# A nanobody against barstar

The starting design is a 112-residue nanobody directed at barstar, a ribonuclease inhibitor, from Micromonospora.

Starting nanobody: EVQLVESGGGLVQAGGSLRLSCVASGITISDHDMAWYRQPPGNERDWVATIAERLIAYADSVKGRFTVSRDNAKNTLYLQMNSLEPEDTATYYCWDGDEKIWGQGTLVTVSS

Barstar: MTVCRDAAPELPGATVLSGATARTRPALFAALAGALTLPAHLGSTWDALSDVLRDRLDAGPLTLLIIDAGELLVDEPTGQYALLFAVFGDLATSAPHPLRVVLHGASPADR

Here is the predicted structure of the unmutated complex.
Amino acid sequence: MTVCRDAAPELPGATVLSGATARTRPALFAALAGALTLPAHLGSTWDALSDVLRDRLDAGPLTLLIIDAGELLVDEPTGQYALLFAVFGDLATSAPHPLRVVLHGASPADR
Amino acid sequence: EVQLVESGGGLVQAGGSLRLSCVASGITISDHDMAWYRQPPGNERDWVATIAERLIAYADSVKGRFTVSRDNAKNTLYLQMNSLEPEDTATYYCWDGDEKIWGQGTLVTVSS
Repeated sequence: MTVCRDAAPELPGATVLSGATARTRPALFAALAGALTLPAHLGSTWDALSDVLRDRLDAGPLTLLIIDAGELLVDEPTGQYALLFAVFGDLATSAPHPLRVVLHGASPADR
Repeated sequence: EVQLVESGGGLVQAGGSLRLSCVASGITISDHDMAWYRQPPGNERDWVATIAERLIAYADSVKGRFTVSRDNAKNTLYLQMNSLEPEDTATYYCWDGDEKIWGQGTLVTVSS
């Protein structure tokens, strides 16, 4: 996981998500589902998201660029933000293809 | 009515251990994201740990020292606190993230 504090990086092939559109868990799940063409009935739990992203990583690698990262889940309790990064961390070590997450505008340490 | 009742707080010397309990009623804790928070004297509540179905996350300040767990048969959430430091002094709260409710809190005082 990489944090970039300056201008937004250009990452060809990356899926781009704005933290500004993902200030809550439902908004984040909707934004991810749209950006990655995930099942329309994506569950509402963190474990459900983990399962669906793992299925996506069966098909190939994924790079997520999250811009406006300081706004990501900012309207949720801190534990929800931490669970998101538990999902990413688990997938990065256990999924069949690599997951790369790049945060622009903030770092996990800022929370 | 959903209720969360914490217990197990007390006075302990630095380096010591305590286990906190949070007994839930009106919910099945295995179905909810459950968390521990703490409020140091004169400060805001800080997140400590969250447990979802399979996923667990900890604040950096407690990683390796604290363990969250639950006993589904007793509908009870636990926080095992080891290697306690004076900075861990706080009122500890149980939180149900789905119902958005707090327990009443249990005081932990860590003396040097």

All structures and effects on binding described here are computed, and none is measured. Numbering is sequential along each chain and follows no antibody scheme.

The nanobody sits mainly on its CDR2 loop. Its Glu53 and Arg54 make backbone hydrogen bonds to barstar's Asp47, and Arg54 forms salt bridges with barstar's Asp47 and Asp51. The nanobody's Leu55 rests against barstar's Trp46 and Asp47, while its Trp47, Thr50 and Ala57 together cover the target's Thr78, Gly79, Ala82 and Leu83. In CDR1, Asp33 pairs with barstar's Arg25.

Every mutation is in the nanobody. Each variant is made from the best design so far, the baseline, and compared with it.

## CDR2 and the barstar helices

What does Ala57 to Gly do? The variant ranks far lower. Alanine's methyl group lies against barstar's Ala82, and losing it may cost both packing and backbone rigidity, but the variant cannot be placed reliably on the target.

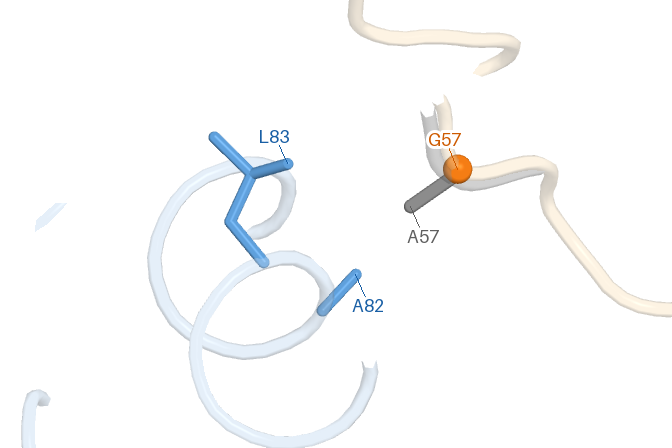
Ala57 to Gly, overlaid on the baseline pose near barstar's Ala82 and Leu83, with the old side chain gray, the new residue orange and target residues blue. The close-ups each come from a single predicted structure, whose polar contacts are dashed; the text goes by what most predictions agree on, which may be fewer bonds.

How do Arg54 to Met and Leu55 to Phe fare together? The calculation strongly disfavors them and finds no dependable binding arrangement. Methionine cannot replace the salt bridges to barstar's Asp47 and Asp51, and phenylalanine adds bulk beside its Trp46. Either could be responsible.

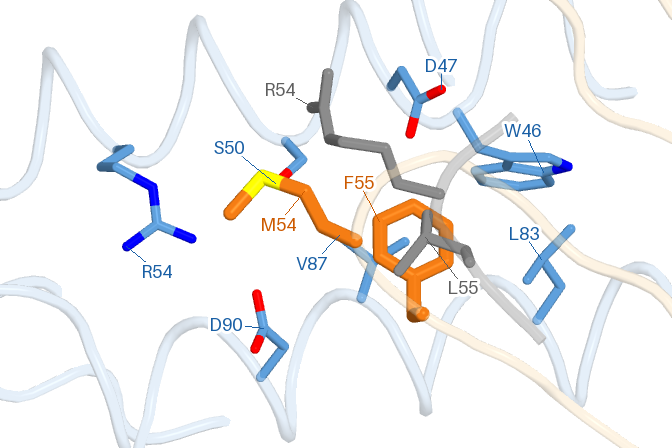
Arg54 to Met and Leu55 to Phe, with barstar's Trp46, Asp47 and Ser50.

What about Leu55 to Arg with Asp98 to Asn? Predicted affinity increases, and the pair enters the baseline. Where leucine offered only packing, Arg55 forms salt bridges with barstar's Asp47 and Asp90 and lies against its Val87. In CDR3, Asp98 had no lasting contact, whereas Asn98 hydrogen-bonds to barstar's Ser44. The nanobody's Asp33 also gains contacts with the target's Thr45 and Trp46, although its Arg54 loses the bridge to Asp47. A long cation plausibly suits this acidic site, but the two mutations are not tested separately.

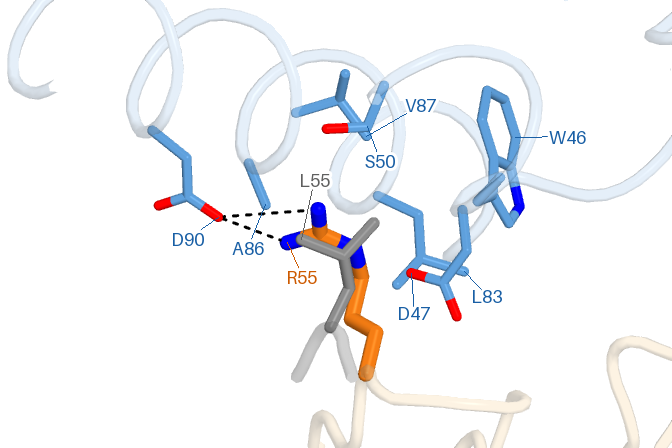
Leu55 to Arg among barstar's Asp47, Val87 and Asp90.

What follows from Arg55 to Asn? The modelled interaction gets much weaker. The short, neutral asparagine hydrogen-bonds to barstar's Asp47 but gives up both salt bridges and the Val87 contact. Framework residues Tyr37 and Trp47 also lose hydrogen bonds to barstar's Thr78. This single change suggests that position 55 needs charge and reach.

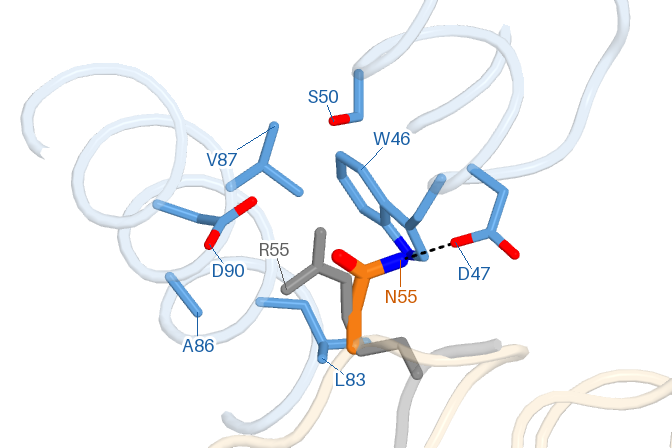
Arg55 to Asn, with barstar's Asp47, Val87 and Asp90.

## CDR3 and the flanks of CDR2

Does Lys100 to Arg make a difference? It ranks higher and is carried forward. Both side chains form a salt bridge with barstar's Glu76, but arginine also reaches its Thr24 and Pro26. That extra surface may help, though the nanobody's Trp47 loses its packing against barstar's Thr78.

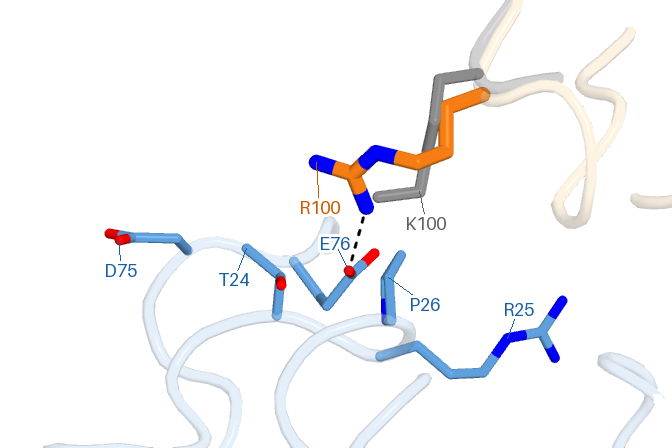
Lys100 to Arg beside barstar's Thr24, Pro26 and Glu76.

What happens with Ala52 to Gly and Ala57 to Leu? The calculation favors the pair, and both join the baseline. Position 52 only grazes barstar's Asp47, before and after. Ala57 by now just brushes barstar's Leu83, whereas leucine settles against both Leu83 and Ala86. Arg55 also gains hydrogen bonds to the target's Asp47 and Ser50. Fuller coverage of a hydrophobic helix face is a reasonable explanation, but glycine may contribute by letting the loop adjust.

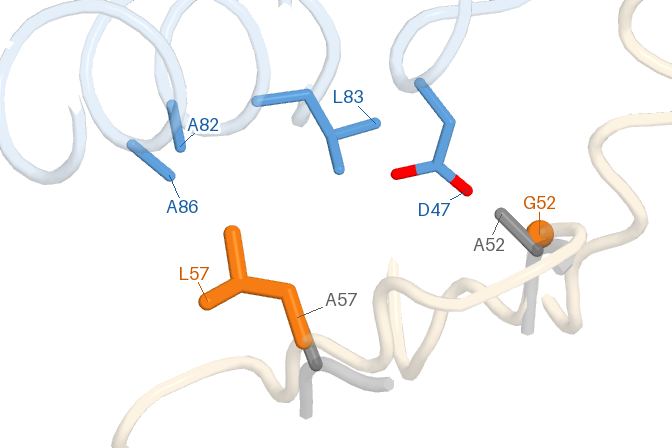
Ala52 to Gly and Ala57 to Leu, with barstar's Asp47, Leu83 and Ala86.

How does Thr50 to Asp with Arg55 to Gly compare? Predicted affinity decreases. Asp50 keeps threonine's contact with barstar's Leu83 and adds a hydrogen bond to its Gln80. Gly55, however, retains none of arginine's contacts, and Leu57 comes away from barstar's Ala86. The lost salt bridges probably outweigh the gains.

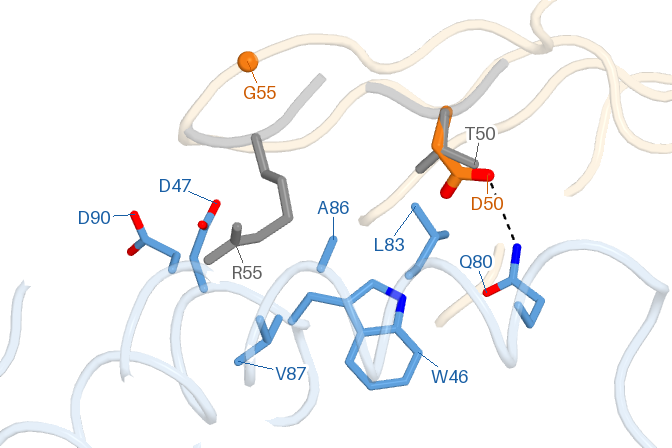
Thr50 to Asp and Arg55 to Gly, with barstar's Asp47, Gln80, Leu83 and Asp90.

And Arg100 to Gly? The ranking is essentially unchanged, so the baseline keeps arginine. The salt bridge to barstar's Glu76 disappears with nothing in its place, which suggests it contributes little. The contacts do not explain why glycine matches arginine here when lysine earlier ranked below it.

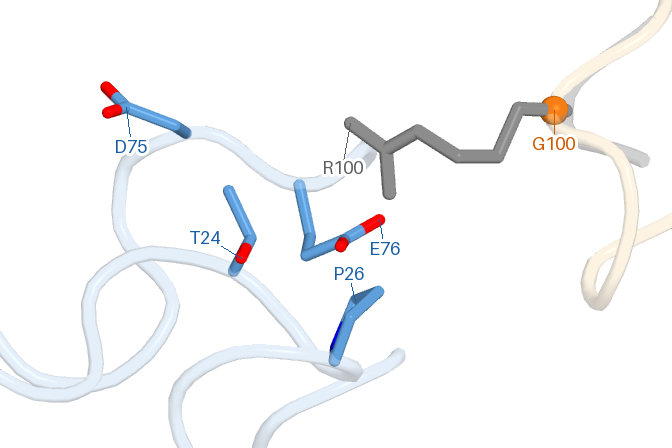
Arg100 to Gly near barstar's Thr24, Pro26 and Glu76.

What comes of Arg55 to Lys with Gly97 to Asp? This variant is heavily disfavored by the calculation. Lysine keeps the contacts with barstar's Ser50, Val87 and Asp90 but loses those with Asp47. Gly97 made a backbone hydrogen bond to barstar's Arg25. Asp97 forms a salt bridge there and hydrogen-bonds to the target's Trp46 and Gln80, but also sits near its negative Glu76, while the nanobody's Asn98 loses a bond to Arg25. Repulsion, the lost Asp47 contacts or both may outweigh the new bonds.

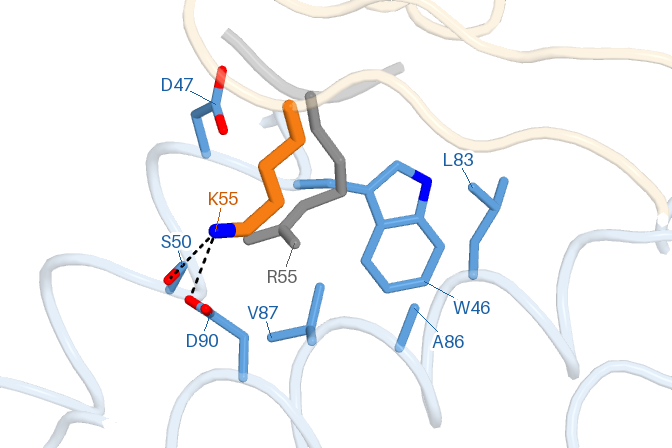
Arg55 to Lys, with barstar's Asp47, Ser50 and Asp90.

## Around barstar's Arg25 and Asp47

What is the effect of Asp33 to Arg with Arg100 to Lys? Predicted affinity falls sharply, and no trustworthy pose emerges. Asp33 paired with barstar's Arg25 and hydrogen-bonded to the backbone of its Trp46, so arginine would bring like charges together. That is the likelier cause, though the return to lysine also undoes an earlier gain.

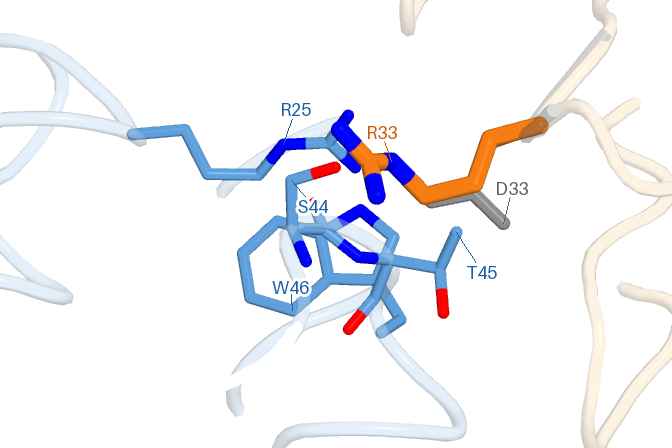
Asp33 to Arg, overlaid on the baseline pose beside barstar's Arg25, Thr45 and Trp46.

Where do Arg54 to Tyr and Arg55 to Lys leave the design? It ranks far below the baseline. Tyr54 keeps the backbone hydrogen bond to barstar's Asp47 but trades the salt bridge with Asp51 for a hydrogen bond. Lys55 pairs with barstar's Asp90 and merely rests against Asp47. Both changes reduce charge pairing with the acidic patch, which may explain the drop.

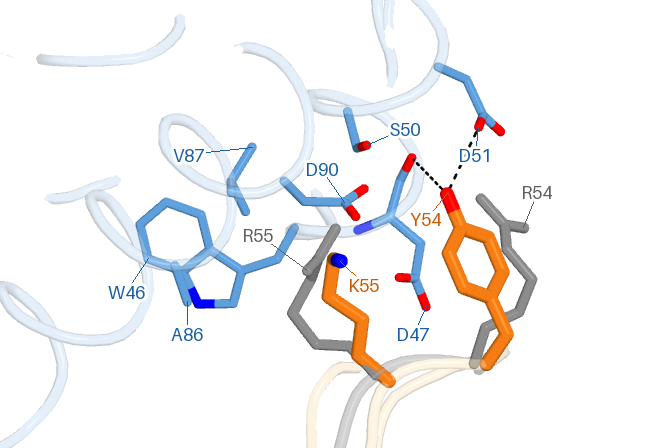
Arg54 to Tyr and Arg55 to Lys, with barstar's Asp47, Asp51 and Asp90.

What about Gly97 to Ala with Asn98 to Asp? The modelled interaction gets stronger, making this the new baseline. Ala97 loses glycine's backbone hydrogen bond and only skims barstar's Arg25. Asp98 turns asparagine's hydrogen bond with that arginine into a salt bridge and still bonds to barstar's Ser44. The charge pair is a plausible source of the gain, though it is not isolated. Aspartate had no steady partner here in the starting design, so a residue's contacts depend on its surroundings.

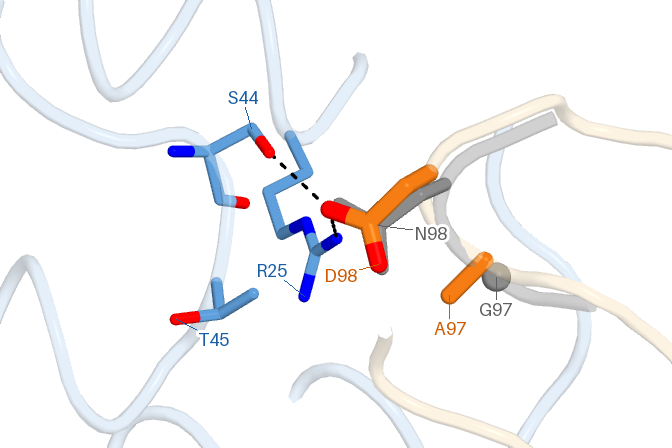
Gly97 to Ala and Asn98 to Asp beside barstar's Arg25 and Ser44.

How do His32 to Tyr and Gly52 to Asp perform? They rank much lower, and the binding geometry becomes uncertain. His32 had only glancing contact with barstar's Thr45, as did Gly52 with its Asp47. A new carboxylate beside Asp47 could be repelled, or the larger ring could crowd the interface.

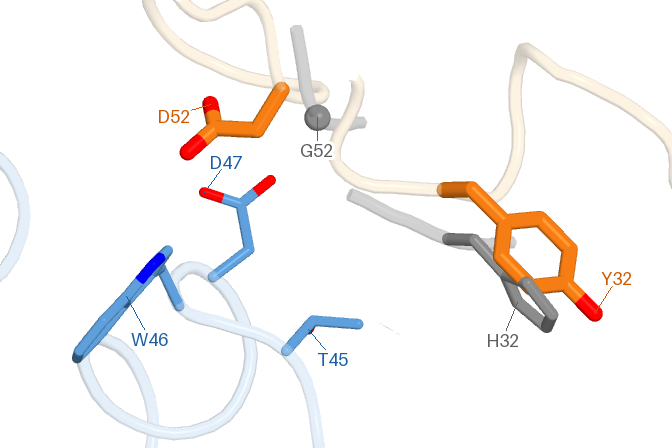
His32 to Tyr and Gly52 to Asp, with barstar's Thr45, Trp46 and Asp47.

What does Asp33 to Thr do alone? Predicted affinity decreases steeply, leaving no reliable model of the complex. Threonine is small and polar but cannot reproduce the salt bridge to barstar's Arg25. The carboxylate therefore appears important, even though it lies near the target's Asp47.

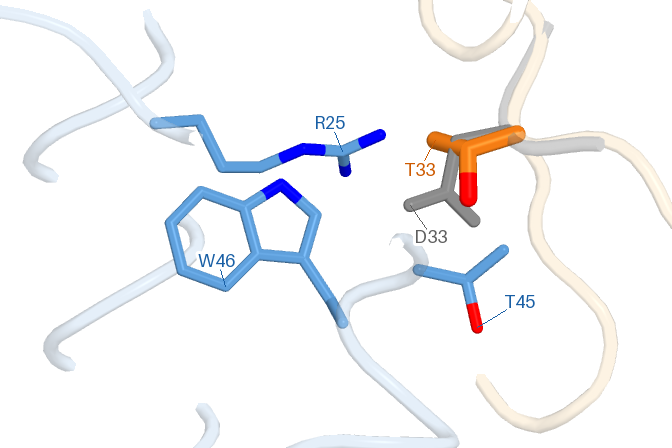
Asp33 to Thr, overlaid on the baseline pose near barstar's Arg25, Thr45 and Trp46.

## The CDR2 tip and other contact sites

What happens when Arg55 to Val accompanies Trp95 to Lys? The calculation strongly disfavors the variant and cannot settle on its placement. Valine cannot bridge barstar's Asp47 and Asp90, and lysine lacks the broad ring that lay against its Pro77 and Gln80. Either loss could matter.

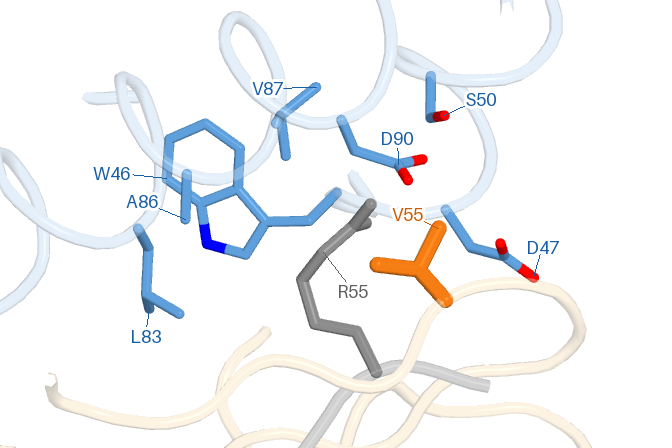
Arg55 to Val, with barstar's Asp47, Val87 and Asp90.

And Asp33 to Ile with Arg55 to Asn? The modelled interaction becomes far weaker, with no credible pose to inspect. Neutral residues replace the partners of barstar's Arg25, Asp47 and Asp90, and the result agrees with the earlier single mutations at both positions.

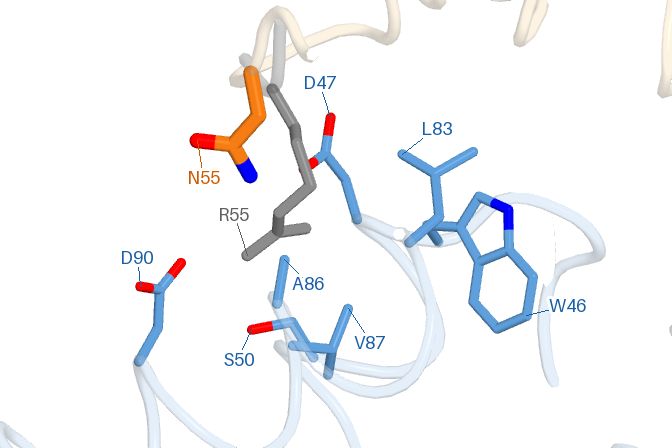
Arg55 to Asn near barstar's Trp46, Asp47 and Asp90.

How do Thr50 to Ser and Arg54 to Ala fare? The variant ranks lower, and the baseline stands. Serine still touches barstar's Leu83. Ala54 keeps its backbone hydrogen bond to barstar's Asp47 but loses the packing there and the salt bridge to Asp51, while Arg55 loses its own backbone bond to Asp47. The contacts point toward position 54, without excluding a cost from serine.

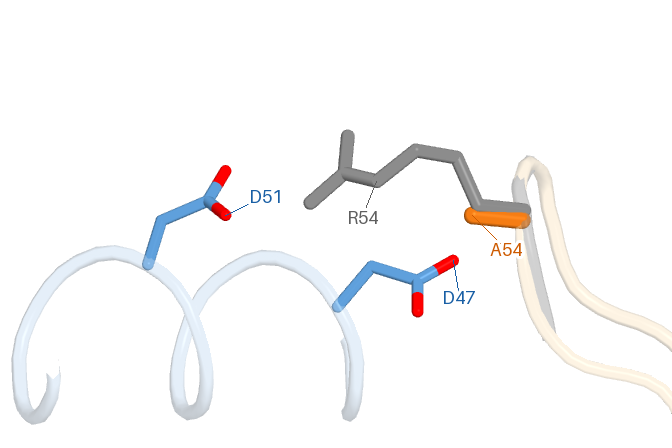
Arg54 to Ala beside barstar's Asp47 and Asp51.

## The whole interface

The best design carries Ala52 to Gly, Leu55 to Arg, Ala57 to Leu, Gly97 to Ala and Lys100 to Arg, with position 98 back at its original aspartate. It ranks far above the start, and its interface is predicted with confidence.

Final nanobody: EVQLVESGGGLVQAGGSLRLSCVASGITISDHDMAWYRQPPGNERDWVATIGERRILYADSVKGRFTVSRDNAKNTLYLQMNSLEPEDTATYYCWDADERIWGQGTLVTVSS

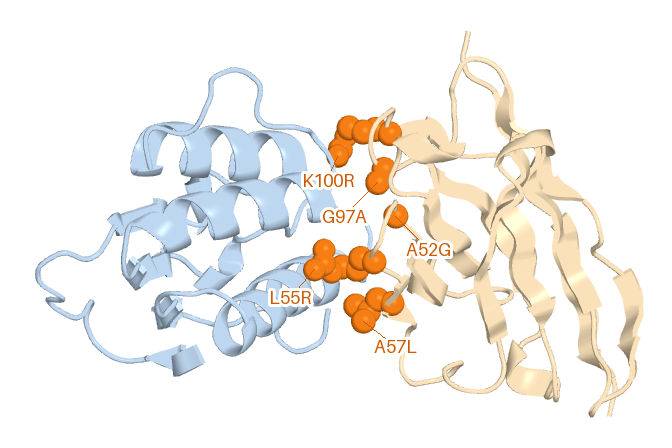
The final complex, with barstar pale blue, the nanobody pale orange and side chains that differ from the start as orange spheres.

The predictions favor a binder that matches barstar's charges locally. Arginines at 54 and 55 engage the target's Asp47, Asp51 and Asp90, while aspartates at 33 and 98 meet its Arg25. Single mutations give the clearest support for Asp33 and Arg55.

Beside these pairs, the favored design puts leucine at 57 and threonine at 50 against the hydrophobic helix face around barstar's Leu83. Its aromatic Tyr37, Trp47, Trp95 and Trp102 cover the target's Pro77 to Gln80, and positions 52 and 97 stay small and neutral. Position 100 accepts arginine or glycine about equally.

The predictions argue against removing the charge at 33, replacing Arg55 or trimming 57 to glycine. On the weaker evidence of paired mutations, they also discourage even lysine at 55, neutral residues at 54 and aspartate at 52 or 97, close to barstar's own acidic side chains.